# Reading a Helical Surface: A Nanobody on a Tail Fiber Domain Protein

The surface in question is a stretch of helix with a greasy stripe of leucine, methionine and valine, edged by lysines, arginines and glutamates. A second helix and a short loop lie alongside it. It belongs to a tail fiber domain-containing protein from *Staphylococcus agnetis*, and the binder that covers it is a nanobody. Structures and binding outcomes alike are computed: each outcome is a label drawn from how a predicted interface scores, not from a laboratory measurement.

Target sequence: SQGIWTSSEKYKENIVEWNDNVLQKIKDTKLYEYDLISEKDTPNQRRHHGVIIERQTPKEWVVEDGVDQYEMTTWSLKAIQELLVNMELMDKRIKELEGLDNE

Starting binder sequence: QVQLVESGGGSVQAGGSLRLSCAASGVITNVALLGWFRQAPGKQREFVAAIFVNPDLAYYADSVKGRFTITRDNAKNTMYLQMDSLKPEDTAVYYCNALQLVSPSEIVDYWGQGTQVTVSS

Predicted structure:
């Protein structure tokens, strides 16, 4: 069947805001380019990009020998939010320096 | 009122080393960006170094890159600036700065009162 992502509150409990930081773990994650063994010598053979669960991949994404794509997507959103905060911090720093230059 | 306090300043010969420390007089939760600035007499205050808490990543002014190292001690909530290969042009009052993330959209800054660093020829 098609993948359906459960999102409704009615399927969830013990809900709290997610305040952990993920950006360092994202920074430490390695991405690879590779061939799939199953595509060797087929018309569909191509280069792929992704993670390798045995190599510097957050364990929270790992399910058996694969990955939870919904979790990875949510982490990517969280990382973008954390980057936006860092952009605000840098903007404050830049404005401080511009004020000093303008005297 | 919570303030940042610098320590470790002093006088040193050119080529020497100093280590500055920055600690808060009280508790500041959710510090997100820490930094060092300096100001020599008759000059504008200039950026020296900064370190993000998330991710753990440091940035340096070109004039100090390779000679200065900014670090944090999470257990002690203390920031350091290791200054090696000091030059007379590094002579200045050094200030530490912290940016507190009070909420996703509210950033509060804290400044220290400064510590003198003097580098003699």

Residues are numbered sequentially along each chain. In the starting model, binder residues L33 and F52 pack on target L89, with F52 also touching target N86 and M90. Binder P55 rests on target L23, Q24 and K27, while N54 packs on target N21 and hydrogen-bonds to target E82 and N86. From the third loop, binder N97 hydrogen-bonds to target R93, L101 packs on target V85, I107 covers target E88, L89 and K92, and D109 forms a salt bridge with target K92. Each mutant below is compared with the running best, which at first is this starting design.

## 1. G35->D and F52->I

This mutant pairs G35->D in the first binding loop with F52->I in the second. For the double variant, the predicted strength of binding shrinks, and neither swap is kept. In the running best, binder G35 only grazes target R93, while F52 packs on target N86, L89 and M90. The mutant has no reliably modelled placement, so its new contacts cannot be read. Isoleucine lacks phenylalanine's flat aromatic ring, which may weaken the cover over the greasy stripe, but the share owed to each swap stays open.

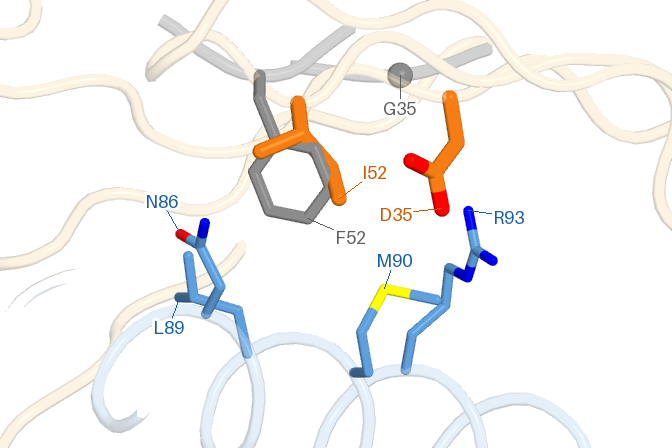
G35->D and F52->I near target N86, L89, M90 and R93, with the old side chains in gray, the new ones in orange and the target's residues in blue. These views use one predicted model apiece and draw its polar contacts as dashes; the text counts only contacts that most of the models share.

## 2. G35->Y and F52->R

Here G35->Y joins F52->R. The predicted binding outcome, with the running best as the point of comparison, is a large loss, and the running best stands. The same two binder positions are involved: G35 at the edge of target R93, and F52 over target N86, L89 and M90. Again the model gives no dependable pose. Arginine brings a positive charge to a spot where an aromatic ring met leucine and methionine, a plausible source of trouble, though the bulky tyrosine may contribute too.

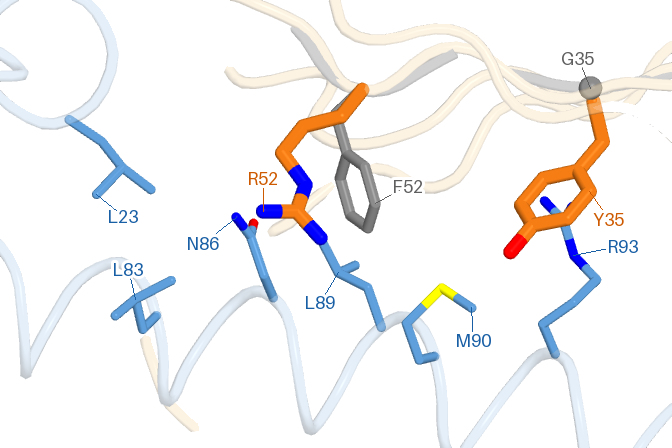
G35->Y and F52->R laid onto the earlier design's pose, with target L89, M90 and R93 among the residues drawn.

## 3. G35->K and I107->N

This mutant combines G35->K with I107->N in the third loop. G35->K with I107->N, against the target: strongly unfavorable, by prediction. Both swaps are dropped. Binder I107 packs on target E88, L89 and K92 in the running best; the mutant's own contacts are too uncertain to describe. Asparagine is smaller and more polar than isoleucine, so it probably covers L89 less well. The lysine at position 35 arrives at the same time, so the loss cannot be pinned on either swap.

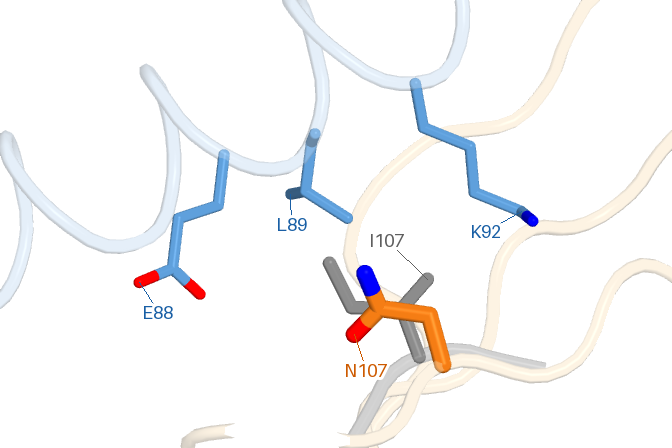
I107->N laid onto the earlier design's pose, beside target E88, L89 and K92.

## 4. N54->I

A single swap, N54->I, changes the second loop. The binder with N54->I is predicted to underperform the running best by a wide margin, so asparagine stays. Binder N54 packs on target N21, hydrogen-bonds to target E82, and uses its backbone for a hydrogen bond to target N86. No trustworthy pose shows what replaces these contacts. Isoleucine's side chain cannot hydrogen-bond, so the likely cost is the polar link to E82.

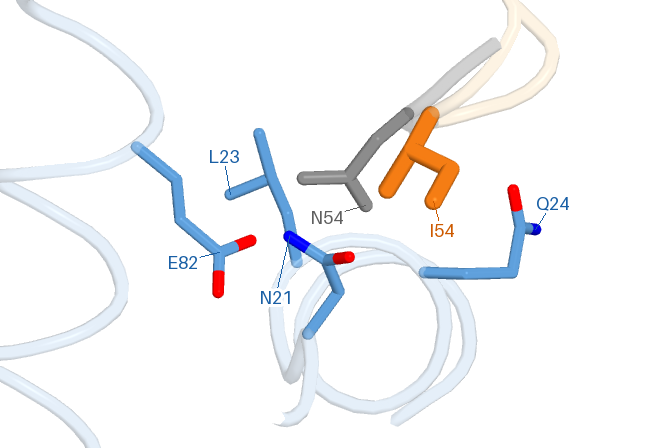
N54->I near target N21, L23, Q24 and E82.

## 5. F52->M

F52->M is tried alone. For this variant, the predicted strength of binding shrinks, and phenylalanine is retained. Binder F52 lies against target N86, L89 and M90, and the mutant's replacement contacts remain unresolved. Methionine is also hydrophobic, so greasiness by itself does not seem to be enough; the missing aromatic ring is a reasonable suspect.

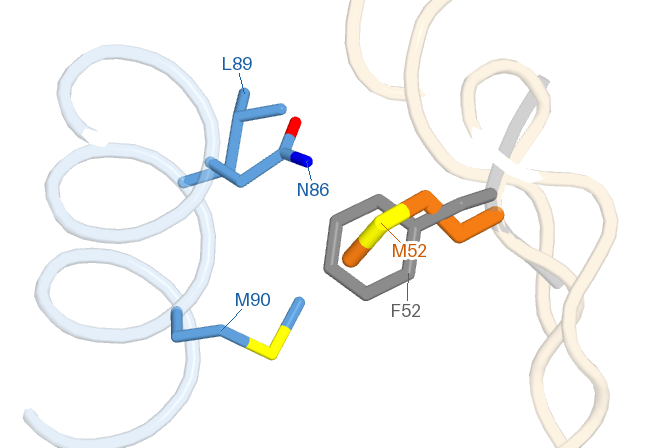
F52->M near target N86, L89 and M90.

## 6. P55->V and Q100->E

The next mutant carries P55->V in the second loop and Q100->E in the third. Its predicted binding outcome, with the running best as the point of comparison, is a gain, and both swaps are carried forward. Valine at binder position 55 keeps proline's packing on target L23, Q24 and K27. Position 100 has no steady target contact before or after. Elsewhere, binder V31 now packs on target V85 and L33 reaches target M90, but N54 loses its hydrogen bond to target E82. These mixed shifts do not explain the gain or divide it between the swaps.

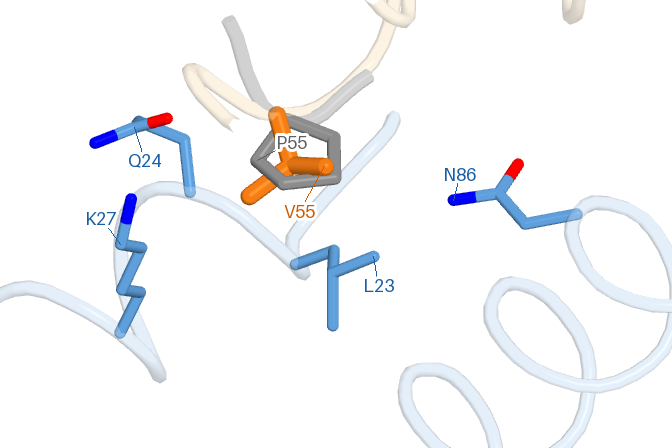
P55->V near target L23, Q24, K27 and N86.

## 7. N54->L and L57->F

This mutant joins N54->L to L57->F, both in the second loop. N54->L with L57->F, against the target: strongly unfavorable in the prediction, so neither enters the running best. Binder N54 now packs on target N21 and hydrogen-bonds to target N86, while L57 barely reaches target K27. The mutant's pose is not reliable enough to read. Leucine's side chain cannot form the hydrogen bond asparagine makes, which may account for part of the loss; the effect of phenylalanine at 57 is not isolated.

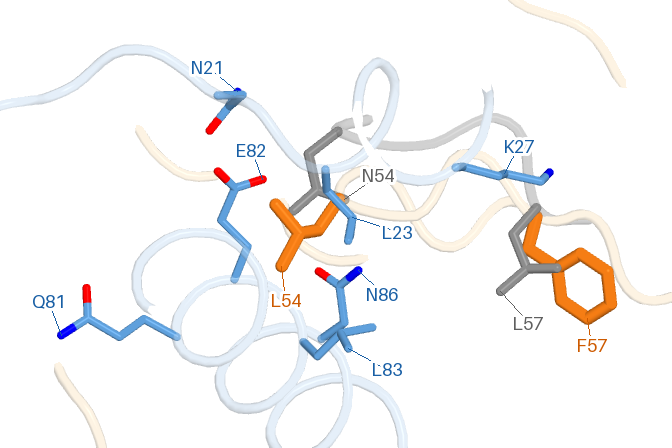
N54->L and L57->F laid onto the earlier design's pose, with target N21, K27, E82 and N86 among the residues drawn.

## 8. N54->L and L101->N

N54->L appears again, this time with L101->N in the third loop. The binder with this pair is predicted to underperform the running best by a wide margin, and both swaps are set aside. Binder N54 holds target N21 and N86, and L101 packs on target V85. The model offers no firm view of either replacement. Asparagine is shorter than leucine and may reach V85 poorly, but the change at 54 comes with it, so the damage cannot be divided.

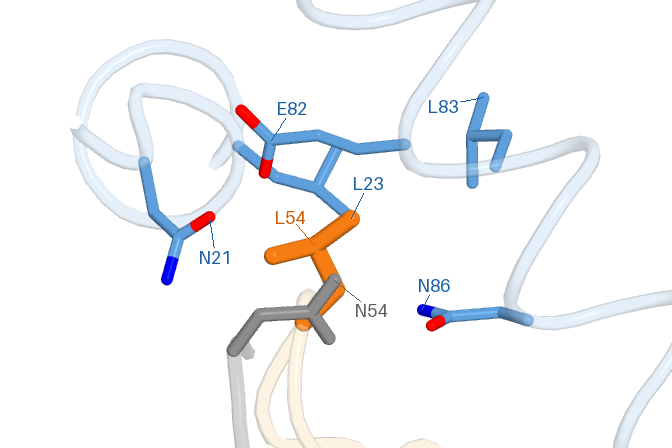
N54->L laid onto the earlier design's pose, near target N21, L23, E82, L83 and N86.

## 9. L57->I and L101->K

Two swaps come together: L57->I and L101->K. For this variant, the predicted strength of binding grows, and both become part of the running best. Binder I57 packs on target K27, which L57 hardly touched. K101 keeps the packing on target V85 and adds a salt bridge with target E88. Pairing lysine's positive charge with that glutamate is a likely help. The contribution of L57->I is not separated, and the binder's D109 gives up a salt bridge with target R93 in the same model.

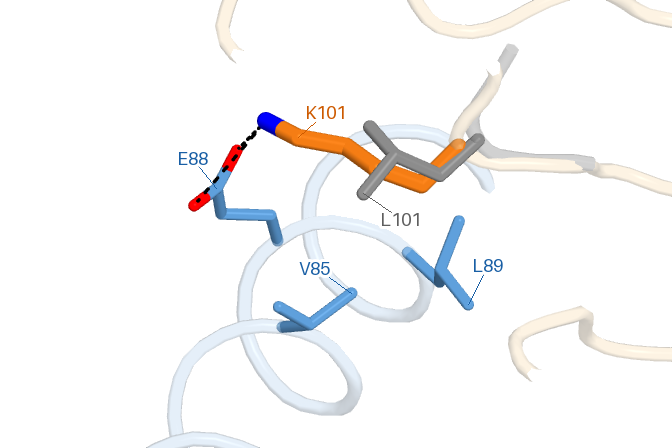
L101->K near target V85, E88 and L89.

## 10. A50->Y

A50->Y places a large aromatic residue in the second loop. The predicted binding outcome, with the running best as the point of comparison, is a loss, and alanine remains. Binder A50 only brushes target R93, whereas Y50 packs on it. Meanwhile, binder L33 loses its packing on target M90 and R93. Tyrosine's bulk probably disturbs its surroundings, so the new contact costs more than it brings.

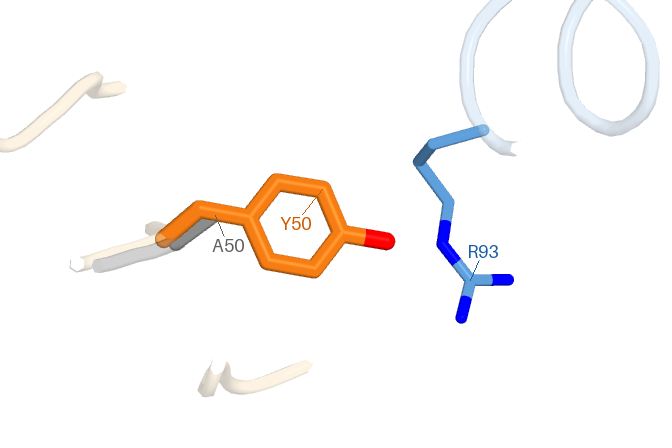
A50->Y beside target R93.

## 11. V31->K

V31->K is a lone swap in the first loop. V31->K against the target: favorable, by prediction, and lysine joins the running best. K31 packs on target V85, just as V31 does. Around it, binder N30 loses a backbone hydrogen bond to target N21, and N54 loses its hydrogen bond to target E82. Lysine's long carbon chain can plausibly preserve the packing, but the listed contacts do not explain why the mutant improves.

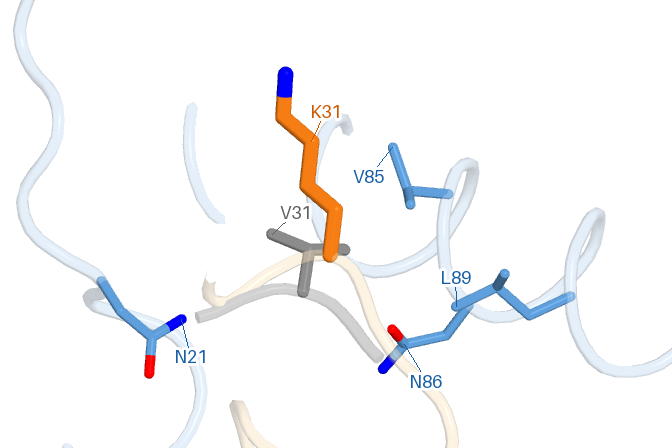
V31->K near target N21, V85, N86 and L89.

## 12. N54->Q

N54->Q lengthens the side chain while keeping its amide group. The binder with N54->Q is predicted to underperform the running best, so asparagine stays. Binder N54 hydrogen-bonds to target N86; Q54 retains that bond and also packs on target N21. On contacts alone this should not be worse. The longer, more flexible side chain may carry a cost that the contacts do not show.

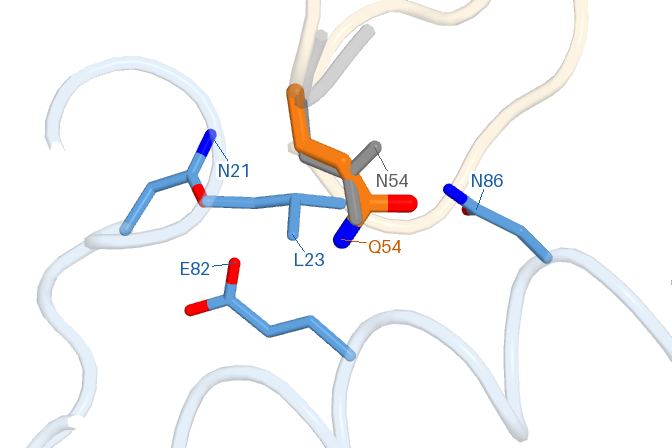
N54->Q near target N21, L23, E82 and N86.

## 13. F52->Y and Y59->W

This mutant exchanges aromatic residues for other aromatics: F52->Y and Y59->W. For the pair, the predicted strength of binding persists, about level with the running best, which remains unchanged. Binder F52 packs on target N86 and M90. Y52 still packs on N86 and its side chain hydrogen-bonds to N86's backbone, but its packing on M90 is gone. W59 keeps Y59's packing on M90. The new polar contact may offset the lost one.

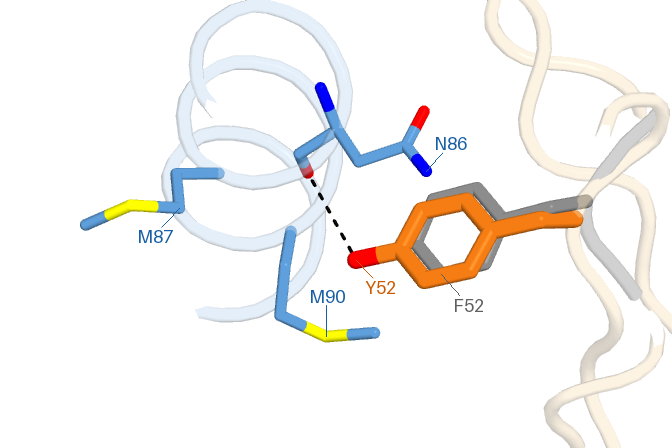
F52->Y near target N86, M87 and M90.

## 14. N97->Y and L99->Q

Both swaps here, N97->Y and L99->Q, fall in the third loop. The predicted binding outcome, with the running best as the point of comparison, is a large loss, and neither is kept. Binder N97 hydrogen-bonds to target R93, while Y97 merely skims R93 and E96. L99 packs on target K92 and R93, while Q99 packs on L89 instead. Binder L33 also loses L89, and F37 loses target L97. Losing the polar link to R93 is a plausible cause, but the swaps are not separated.

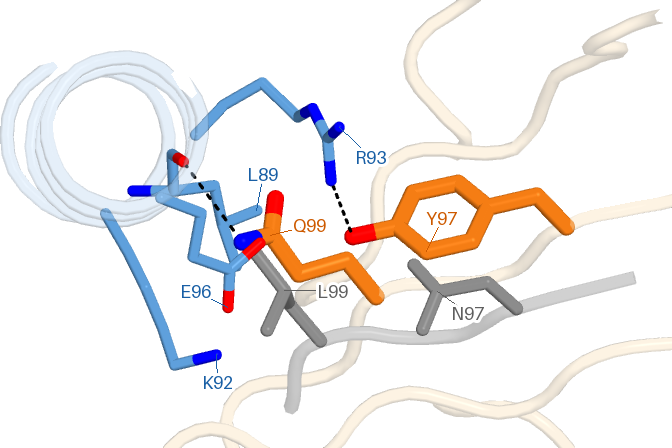
N97->Y and L99->Q near target L89, K92, R93 and E96.

## 15. L33->I and D56->G

L33->I in the first loop is paired with D56->G in the second. L33->I with D56->G, against the target: unfavorable, as modelled, and both are rejected. Binder L33 packs on target L89, M90 and R93; I33 keeps the first two but not R93. D56 hydrogen-bonds to target Q24 and forms a salt bridge with target K27, while G56 hardly meets Q24. Glycine has no charged side chain to pair with the lysine, a likely cost, though L33->I may add to it.

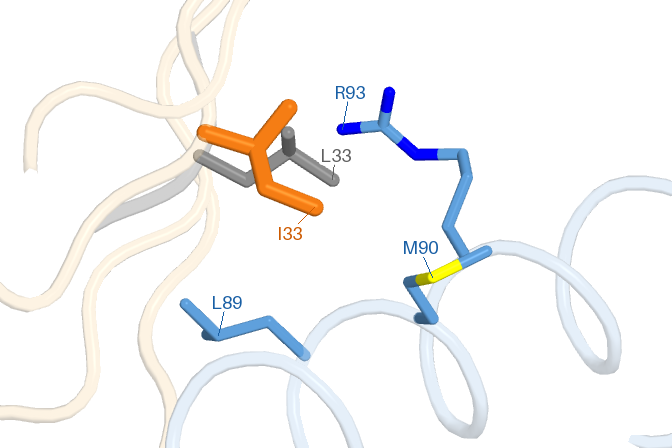
L33->I near target L89, M90 and R93.

## 16. N30->D and L99->E

This mutant places two acids, N30->D and L99->E, in the first and third loops. The binder with both is predicted to match the running best, so neither is adopted. Binder N30 packs on target N21, whereas D30 sits near the like-charged target E82. E99 keeps L99's packing on target K92 and R93 and adds salt bridges with both, but lies close to target E96, another acid. Attraction and repulsion may roughly cancel.

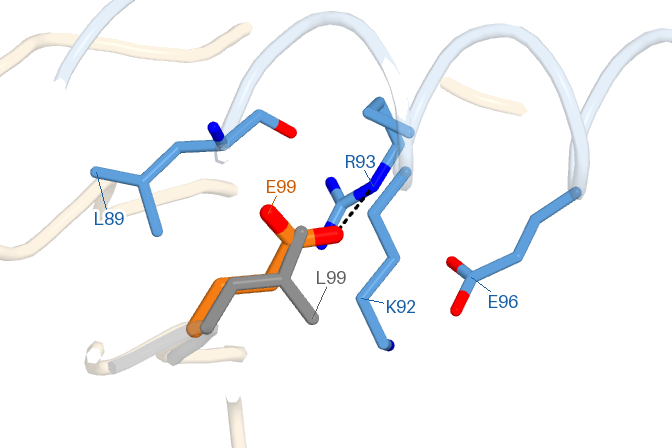
L99->E near target L89, K92, R93 and E96.

## The best design

The overall best is the running best set by V31->K. It also carries P55->V, L57->I, Q100->E and L101->K, and its predicted binding is far better than the starting design's. The model of its interface is confident.

Final binder sequence: QVQLVESGGGSVQAGGSLRLSCAASGVITNKALLGWFRQAPGKQREFVAAIFVNVDIAYYADSVKGRFTITRDNAKNTMYLQMDSLKPEDTAVYYCNALEKVSPSEIVDYWGQGTQVTVSS

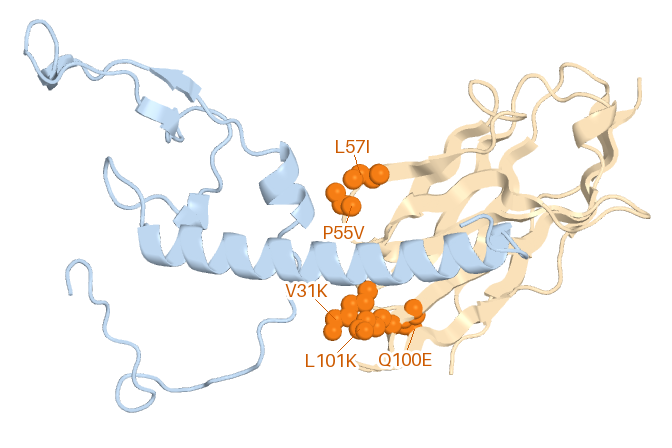
The whole final complex, with the target in pale blue, the binder in pale orange and the side chains that differ from the start as orange spheres.

## What this target wants from a binder

The predictions favor a hydrophobic core over target L89 and M90, built by binder L33, F52 and I107. Position 52 appears to need an aromatic ring: methionine alone is worse, and tyrosine holds level alongside Y59->W. Isoleucine and arginine there, and asparagine at 107, appear only in losing pairs.

Position 54 favors asparagine. Isoleucine and glutamine each lose alone, and leucine loses in two pairs, so neither a greasy side chain nor a longer amide is a good replacement.

Around the core, charge should complement the target. Lysine at 101 can meet target E88, and aspartate at 56 can meet target K27, though both positions were tested only in pairs. Asparagine at 97 supplies a polar link to target R93. Glutamate at 99 is tolerated in its pair, with target E96 a possible drawback. Lysine at 31 is favored on its own evidence, while valine at 55 and isoleucine at 57 come from winning pairs.

Bulk near target R93 calls for caution. Tyrosine at 50 is unfavorable alone, and every larger residue tried at G35 belongs to a losing pair. The predictions favor keeping those positions small, preserving the aromatic and polar anchors, and placing new charges beside opposite ones.